# Mutating an antibody Fv against a PEGA domain-containing protein

The target is a PEGA domain-containing protein from unclassified Caudoviricetes.

Target sequence (residues carry no prefix): MLLQILPNPGGDPETFDLTFNVTDADGAVEGASVTVDNKTCTTGSAGCCTIKGVAKGEQTVVVSKTGYNDYSSSITVSANDTVSVVLTKG

Starting Fv (heavy chain H: and light chain L:, each numbered sequentially): VH: QVQLQESGPGLVKPSETLSLTCTVSGGSISSGGYHWGWIRQPPGKGLEWIGSIDTGGGTDYNPSLKSRVTISVDTSKNQFSLKMNSMTAADTAVYYCARSFRVIVRLPGGRPTLAADYWGQGTLVTVSS VL: QSALTQPPSVSGAPGQRVAISCTGSSANIGAGYNVHWYQQLPRTAPKLLIYGNTVRASGVPDRFSGSQSGTSASLVITGLQPEDEADYFCQSSDSILKAAVFGTGTKVTVL

Computed backbone of the complex, before any changes:
């Protein structure tokens, strides 16, 4: 049996938590800045950080760190998610 | 450490329904934002993705199988399941359950994929009369 | 007919370099879907080896490396070891098939 509790019923949009794991070819990237839905987290030594309360729908993800190519792109946010982002050095 | 284990019958008659369960231990199905899925491998052959279910209950199925496949979750038992109707000899395979996570490489123009980082040991399902 | 094609087999002596190609199309790798690689030892489940074209999964030795260019990807094993004898599969997604797709598989034989 699956129980589902809808967040923010009524007037507020659904939100979800996104956990980001940022890596390059050599492994985890510490100190990367991840921005989604005007919220930011910075990756720790394991290359991870979490942004809570991201609005459902198309969202722009920006990941940056000095010495790496940084770009923005959209993702569809429809559930809590773990997203692995692979950076390339500049 | 997350572990996955398939259970269910090893023999299914033609036209009948396969029902498999994957039990997850060492972690909760409802946490972490992972995708829980099924992949099969006919003996001596390659891998075929069947489908997956996300933490929000959203399902995604291989279109070639979609008309006869259902994947569901039972969070109280920390399990997810595969139901596949109308089995034929062509469906004889080892069935794996797996956990997957979303991967993005190039943000502009890149498209997300799922990578399966934990697999069950697999269970052979033979379709025979 | 597979969306991702791999050579059926490659072989090398211990210490040598082998490369495994994963040939796709504009519908999959060329459409921006990244590539994962799995190692399948005899009579075992596949194990994630490389994800996101280039990233080694936890515990995977650095003699394994992956790359992607155009519509294709490649897995390279340097310093080949006897325990590397296994089947290797690439995996991506396909916009026409609307599914995750696996490559045809490559058997690596250590001579």
């Amino acid at each position: 049996m699956l129980l589902q509790i809808l967040p923010n019923p009524g007037g507020d949009p659904e939100t979800f938590d996104l956990t980001f794991n940022v890596t390059d070819a050599d492994g985890a990237v510490e100190g990367a800045s991840v921005t989604v839905d005007n919220k930011t987290c910075t990756t720790g030594s394991a290359g991870c950080c979490t942004i809570k309360g991201v609005a459902k729908g198309e969202q722009t993800v920006v990941v940056s760190k000095t010495g790496y190519n940084d770009y923005s792109s959209s993702i569809t946010v429809s559930a809590n998610d773990t997203v692995s982002v692979v950076l390339t050095k500049g | 450490q997350v572990q996955l284990q398939e259970s269910g019958p090893g023999l299914v008659k033609p036209s009948e329904t396969l029902s498999l369960t994957c039990t997850v231990s060492g972690g909760s199905i409802s946490s972490g934002g992972y995708h829980w899925g099924w992949i099969r491998q006919p003996p001596g052959k390659g891998l075929e993705w069947i489908g997956s279910i996300d933490t929000g209950g959203g399902t995604d199925y291989n279109p070639s199988l979609k008309s006869r496949v259902t994947i569901s979750v039972d969070t109280s038992k920390n399990q997810f399941s595969l139901k596949m109707n109308s089995m034929t000899a062509a469906d004889t395979a080892v069935y794996y359950c797996a956990r997957s996570f979303r991967v993005i490489v190039r943000l502009p123009g890149g498209r997300p994929t799922l990578a399966a980082d934990y697999w069950g040991q697999g269970t052979l399902v033979t379709v025979s009369s | 007919q597979s969306a991702l094609t791999q050579p059926p087999s490659v072989s090398g002596a211990p210490g040598q370099r082998v490369a495994i190609s994963c040939t796709g199309s504009s519908a999959n790798i060329g459409a921006g879907y990244n590539v994962h690689w799995y190692q399948q030892l005899p009579r075992t489940a596949p194990k994630l080896l490389i994800y996101g074209n280039t990233v080694r999964a936890s515990g995977v030795p650095d003699r394994f490396s992956g790359s992607q260019s155009g519509t294709s990807a490649s897995l390279v094993i340097t310093g080949l070891q006897p325990e590397d004898e296994a089947d290797y599969f690439c995996q991506s997604s396909d916009s026409i098939l609307k599914a995750a797709v696996f490559g045809t598989g490559t058997k690596v034989t250590v001579l």

Every structure and effect described here comes from a computer prediction of the interface, and none was measured.

## CDR-H3 and the light chain

The first step, H:V105M/L:R56H, made predicted binding weaker than in the starting design, which remained the baseline. H:V105 in CDR-H3 had rested against the target's V86, while L:R56 in CDR-L2 only grazed A25. The variant could not be placed on the target with confidence. Flexible methionine may fit V86 less well than a branched side chain, but either mutation could have been responsible.

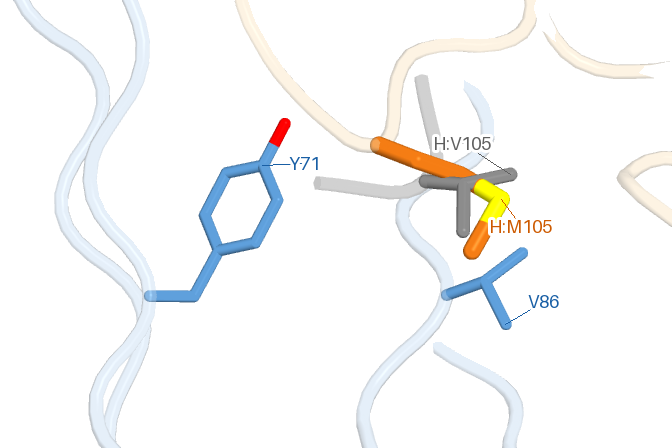
H:V105M near Y71 and V86, with the old side chain in gray, the new one in orange and target residues in blue. Each close-up shows one of several predicted models, with close polar atoms joined by dashes; the discussion ignores those that don't recur across predictions.

L:T54I was predicted to boost binding and became the baseline. This CDR-L2 threonine had hardly reached A25 and V86, whereas isoleucine settled against both. Trading a hydroxyl for more hydrocarbon probably suited these two nonpolar side chains. Nearby, L:R56 gained a hydrogen bond to the A25 backbone.

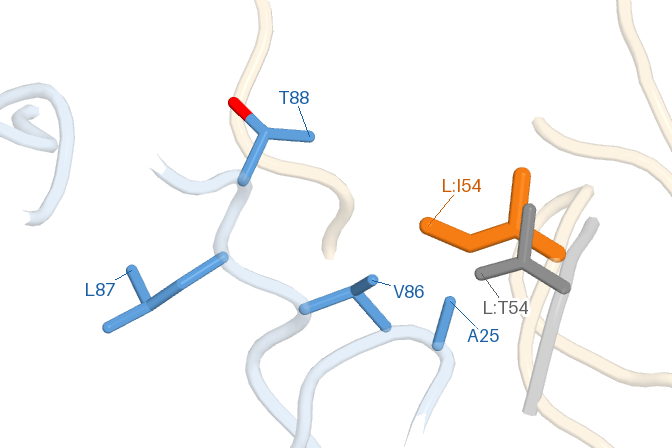
L:T54I with A25, V86, L87 and T88.

With H:G32E/H:I104D/L:Y51K, predicted binding was much weaker, and no reliable pose emerged. The backbone of H:G32 in CDR-H1 had hydrogen-bonded to T82, and framework residue L:Y51 had brushed N21, T23 and S84. H:I104 had lain against Y71, I75 and V83 while forming backbone hydrogen bonds with S84 and V86. Burying aspartate in that greasy patch is the likeliest problem, though three charges arrived together.

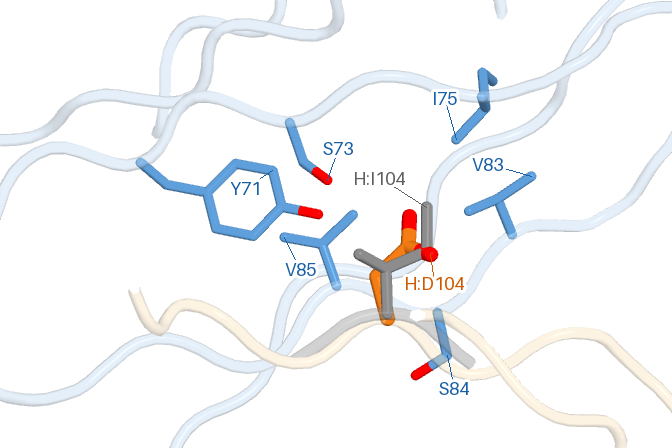
H:I104D laid onto the earlier pose, with Y71, I75, V83 and V85.

H:G110R/L:I54F was predicted to diminish binding sharply, leaving the binder's position uncertain. H:G110 in CDR-H3 had been at the fringe of S73, and L:I54 had fitted against A25 and V86. Both replacements were bulkier, so either might have crowded the interface.

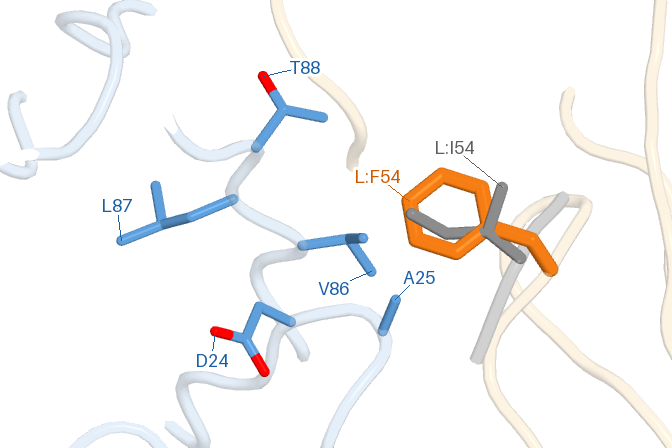
L:I54F with D24, A25, V86, L87 and T88.

Predicted binding became much stronger with H:V105I/H:R106M/H:D117Y, and all three CDR-H3 mutations were carried forward. H:I105 kept the contact with V86, and position 117 had no lasting target contact before or after. H:R106 had touched Y71 and hydrogen-bonded to the D70 backbone. Methionine instead nestled among V62, V63, S72, S73, V85 and L87, preserving the backbone bond with V86.

An uncharged, flexible chain filling this largely hydrophobic site is a plausible explanation, although it was never tested alone. Elsewhere, H:H35 gained a hydrogen bond to D81, H:P108 met Y71 and H:P112 met I75. H:I104 lost contact with Y71, and L:R56 lost its bond to A25.

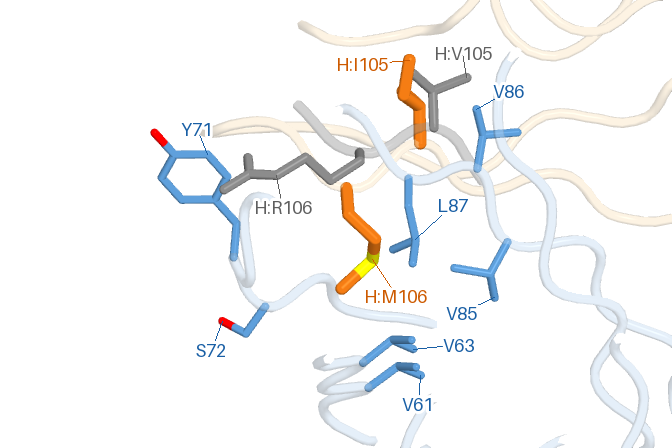
H:R106M and H:V105I with V61, V63, Y71, V85, V86 and L87.

## CDR-H1 and CDR-H3

H:G33K/H:Y34V/H:P108N left predicted binding far weaker, without a dependable model of the complex. In CDR-H1, H:G33 had paired backbone to backbone with T82, and H:Y34 had leaned on the same residue. H:P108 had sat against Y71. Losing two rings could have cost both surface contact and loop rigidity, and the lysine may have been hard to accommodate.

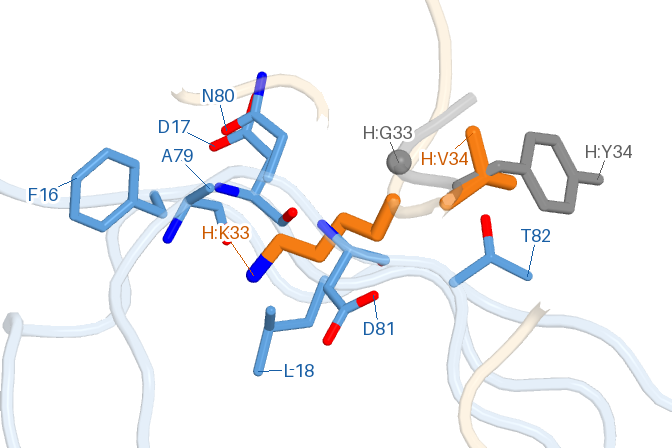
H:G33K and H:Y34V laid onto the earlier pose, near N80, D81 and T82.

The next step, H:G33A/H:L107W/L:G52Q, was predicted to diminish binding greatly, and its pose was also unresolved. Besides the backbone pairing of H:G33 with T82, the original residues had made only glancing contacts: H:L107 with Y71 and T88, and L:G52 with V86. Every mutation added bulk, but this step could not show where, if anywhere, room ran out.

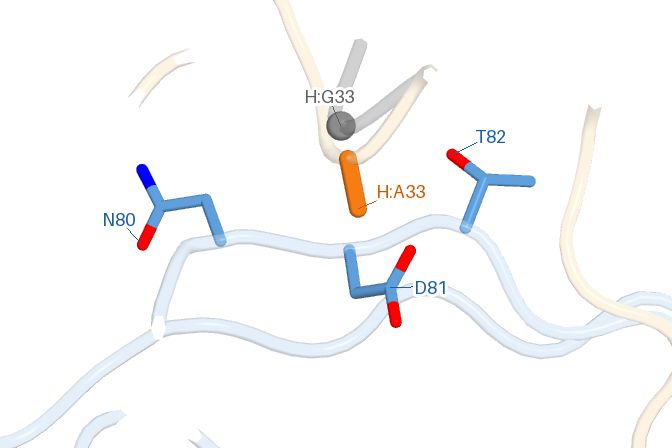
H:G33A laid onto the earlier pose, with N80, D81 and T82.

H:F101H/H:G110S gave stronger predicted binding and became the new baseline. Oddly, both CDR-H3 positions loosened their own contacts. H:F101 had pressed against S84, but histidine only skimmed T82 and S84. Serine stayed near S73 without the backbone hydrogen bond that H:G110 had by then acquired.

The gains lay elsewhere: H:M106 reached V61, H:L107 settled on Y71, and H:Y117 hydrogen-bonded to S84. The loop may have seated itself better, though neither mutation can take the credit alone.

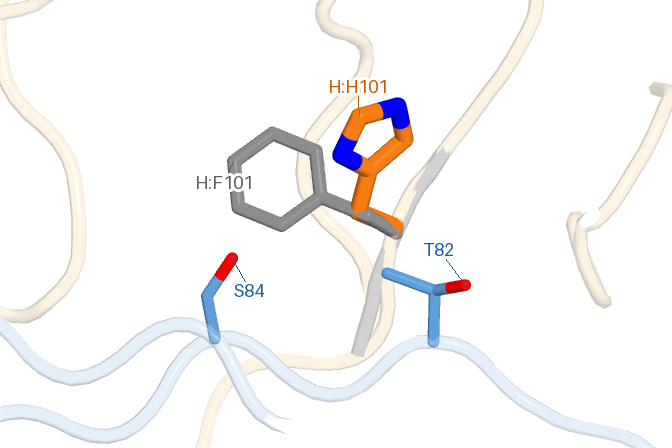
H:F101H with T82 and S84.

## The face around V86 and T82

For H:V103L/L:R56V, predicted binding was far weaker. In CDR-H3, leucine made firmer contact with S84, where valine had only brushed S84 and V86. However, L:R56 had regained its hydrogen bond to the A25 backbone in the baseline, and a valine side chain could not supply it. H:M106 also slipped off V61. Those losses may have outweighed the new contact.

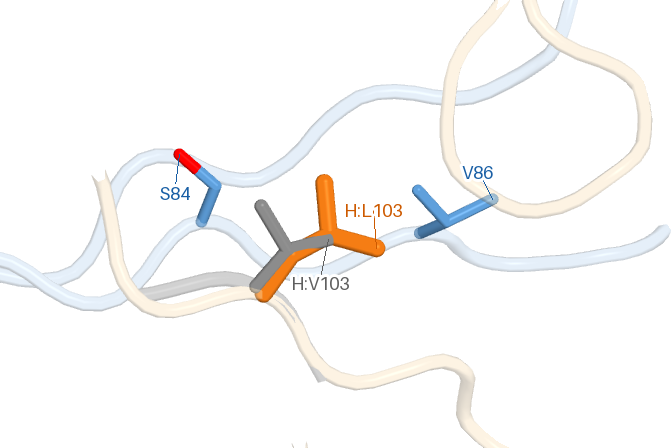
H:V103L with S84 and V86.

H:G32A left predicted binding about the same, so the baseline stood. Alanine lost the glycine's backbone hydrogen bond to T82 and made no stable contact of its own. Meanwhile, the backbones of H:G33 and H:R102 each gained a bond to T82, which probably compensated.

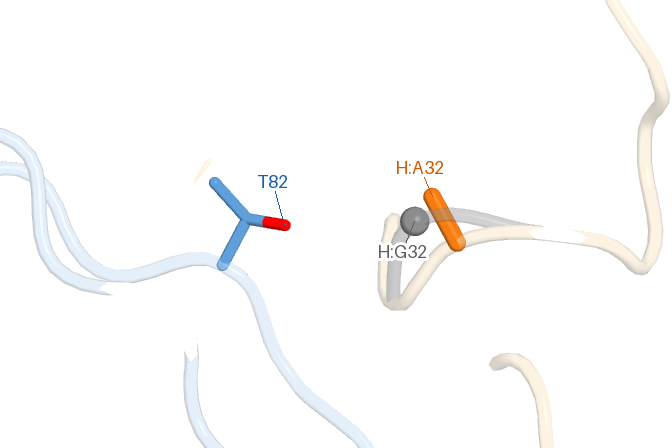
H:G32A beside T82.

Predicted binding hardly moved with L:I54V, and isoleucine was kept. The shorter valine still lay against A25 but no longer against V86, and L:Y51 also lost a contact it had formed with V86. Valine is nearly the shape of the original threonine, so nonpolar character may matter more here than reach.

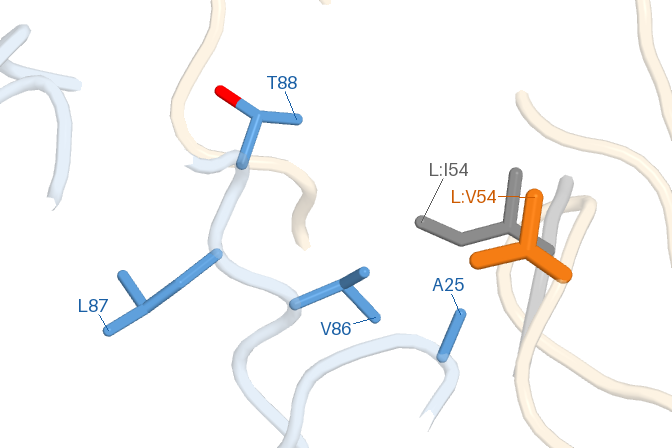
L:I54V with A25, V86, L87 and T88.

H:R102D/L:R56S was predicted to diminish binding severely, and the binder found no convincing placement. H:R102 in CDR-H3 had formed a salt bridge with D81 and paired with the S84 backbone. Aspartate would put like charges together, a likely source of repulsion. Serine was also probably too short to replace the bond from L:R56 to A25, so the two effects could not be separated.

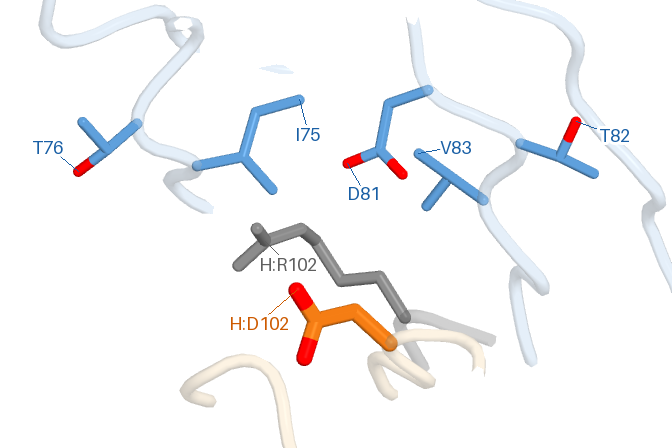
H:R102D laid onto the earlier pose, with T76, D81, T82 and V83.

## The CDR-H3 loop and its neighbours

H:I104Q/H:P108W/H:P112Y made predicted binding much weaker, with no trustworthy pose. H:I104 had been tucked among V61, I75, V83 and V85, its backbone bonded to S84 and V86. H:P108 had contacted Y71, and H:P112 had lightly touched S74 and I75. Like aspartate earlier, glutamine brought a polar group to a hydrophobic site. Replacing two prolines with large aromatics may also have reshaped the loop.

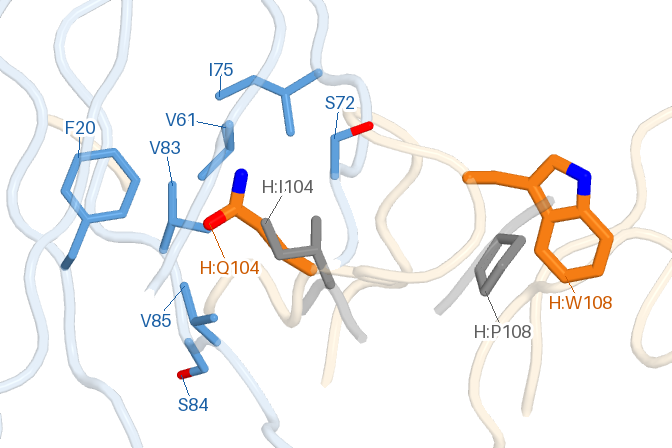
H:I104Q and H:P108W laid onto the earlier pose, with V61, I75, V83 and V85.

With H:H35Y/H:I105R/H:L107S, predicted binding was far weaker and the binder adopted a different pose. H:H35 in CDR-H1 had hydrogen-bonded to D81, while tyrosine only grazed A79. H:I105 had covered V86, while arginine merely brushed S84. Serine made no lasting contact in place of the one between H:L107 and Y71. Losing a polar anchor and two hydrophobic contacts together could explain the shift.

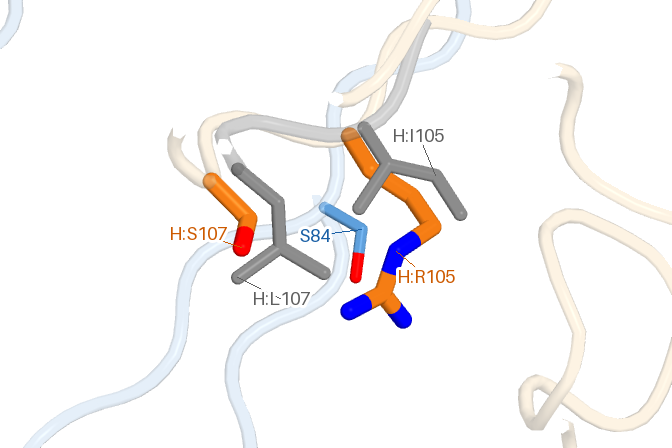
H:I105R and H:L107S near S84, with the old binder laid onto the new pose.

## The region beside T82 and S84

On its own, H:G33A made no real difference to predicted binding and was not adopted. Alanine kept the backbone pairing with T82, added another hydrogen bond to it, and contacted N80 and D81. These extra contacts brought no clear benefit. Since the methyl group fitted here, H:L107W or L:G52Q more likely caused the earlier loss, although the baseline had changed since then.

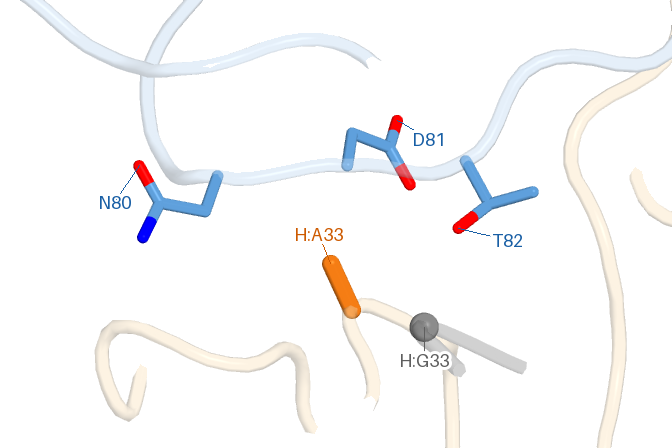
H:G33A with N80, D81 and T82.

H:G32R also left predicted binding essentially unchanged, and glycine stayed. Arginine gave up the backbone bond to T82 and only skimmed T19 and T82. As with alanine, H:G33 and H:R102 picked up backbone bonds to T82. Tolerance of such different side chains suggests that this position sits at the open rim of the interface.

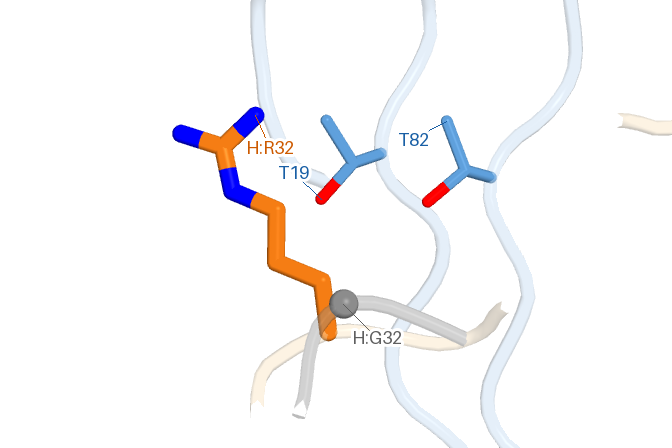
H:G32R with T19 and T82.

After H:Y117E, predicted binding was level with the baseline, which was retained. Glutamate lost the tyrosine's hydrogen bond to S84, but H:H101 formed one instead, and H:R102 gained a backbone bond with T82. L:Y51 lost its hydrogen bond to T23 and its contact with V86. Tyrosine therefore seemed dispensable, hinting that the earlier large gain owed more to positions 105 and 106.

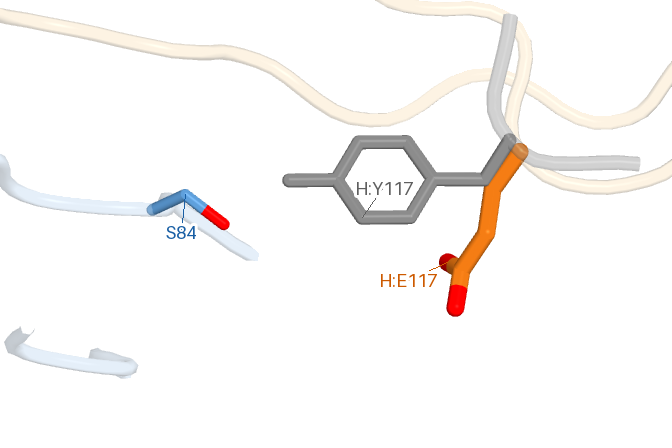
H:Y117E beside S84.

## The complex as a whole

The best design combined H:F101H/H:V105I/H:R106M/H:G110S/H:D117Y with L:T54I. Its modelled interface was confident, and its predicted binding was much stronger than that of the starting Fv.

Final sequence: VH: QVQLQESGPGLVKPSETLSLTCTVSGGSISSGGYHWGWIRQPPGKGLEWIGSIDTGGGTDYNPSLKSRVTISVDTSKNQFSLKMNSMTAADTAVYYCARSHRVIIMLPGSRPTLAAYYWGQGTLVTVSS VL: QSALTQPPSVSGAPGQRVAISCTGSSANIGAGYNVHWYQQLPRTAPKLLIYGNIVRASGVPDRFSGSQSGTSASLVITGLQPEDEADYFCQSSDSILKAAVFGTGTKVTVL

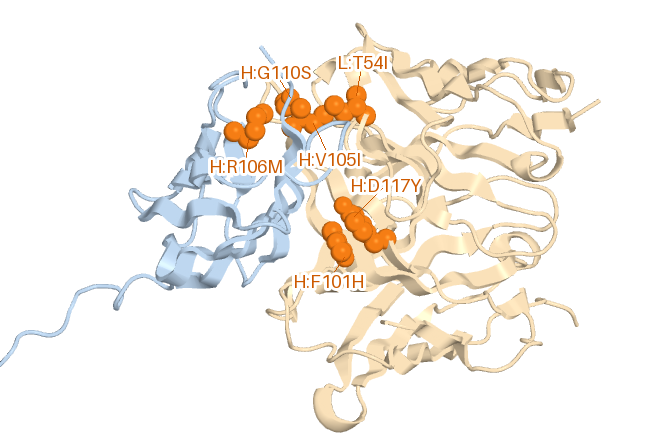
The final complex, with the target in pale blue, the binder in pale orange and side chains that differ from the start as orange spheres.

The predictions favored a binder that pairs its backbone with the target strand from T82 to V86, through H:G33, H:R102, H:I104 and H:M106, and covers the adjoining hydrophobic surface. That meant isoleucine at H:104 among V61, I75, V83 and V85, and methionine at H:106 reaching toward V63 and L87. Branched aliphatic residues suited H:105 against V86 and L:54 against A25. H:L107 and H:P108 covered Y71, H:Y34 lay against T82, and L:V55 contacted T23 and V86.

Around this core, the favored design kept H:R102 and H:H35 partnered with D81, and L:R56 bonded to the A25 backbone. H:32 and H:117 tolerated quite different side chains, and H:33 accepted alanine.

The predictions argued against polar or charged residues at H:104 and H:105, a negative charge facing D81, replacing L:R56, and large aromatics at L:54, H:107 or the CDR-H3 prolines. Each of these warnings came from combined mutations, so they are less certain than the single-mutation evidence for a small, branched hydrophobic residue at L:54.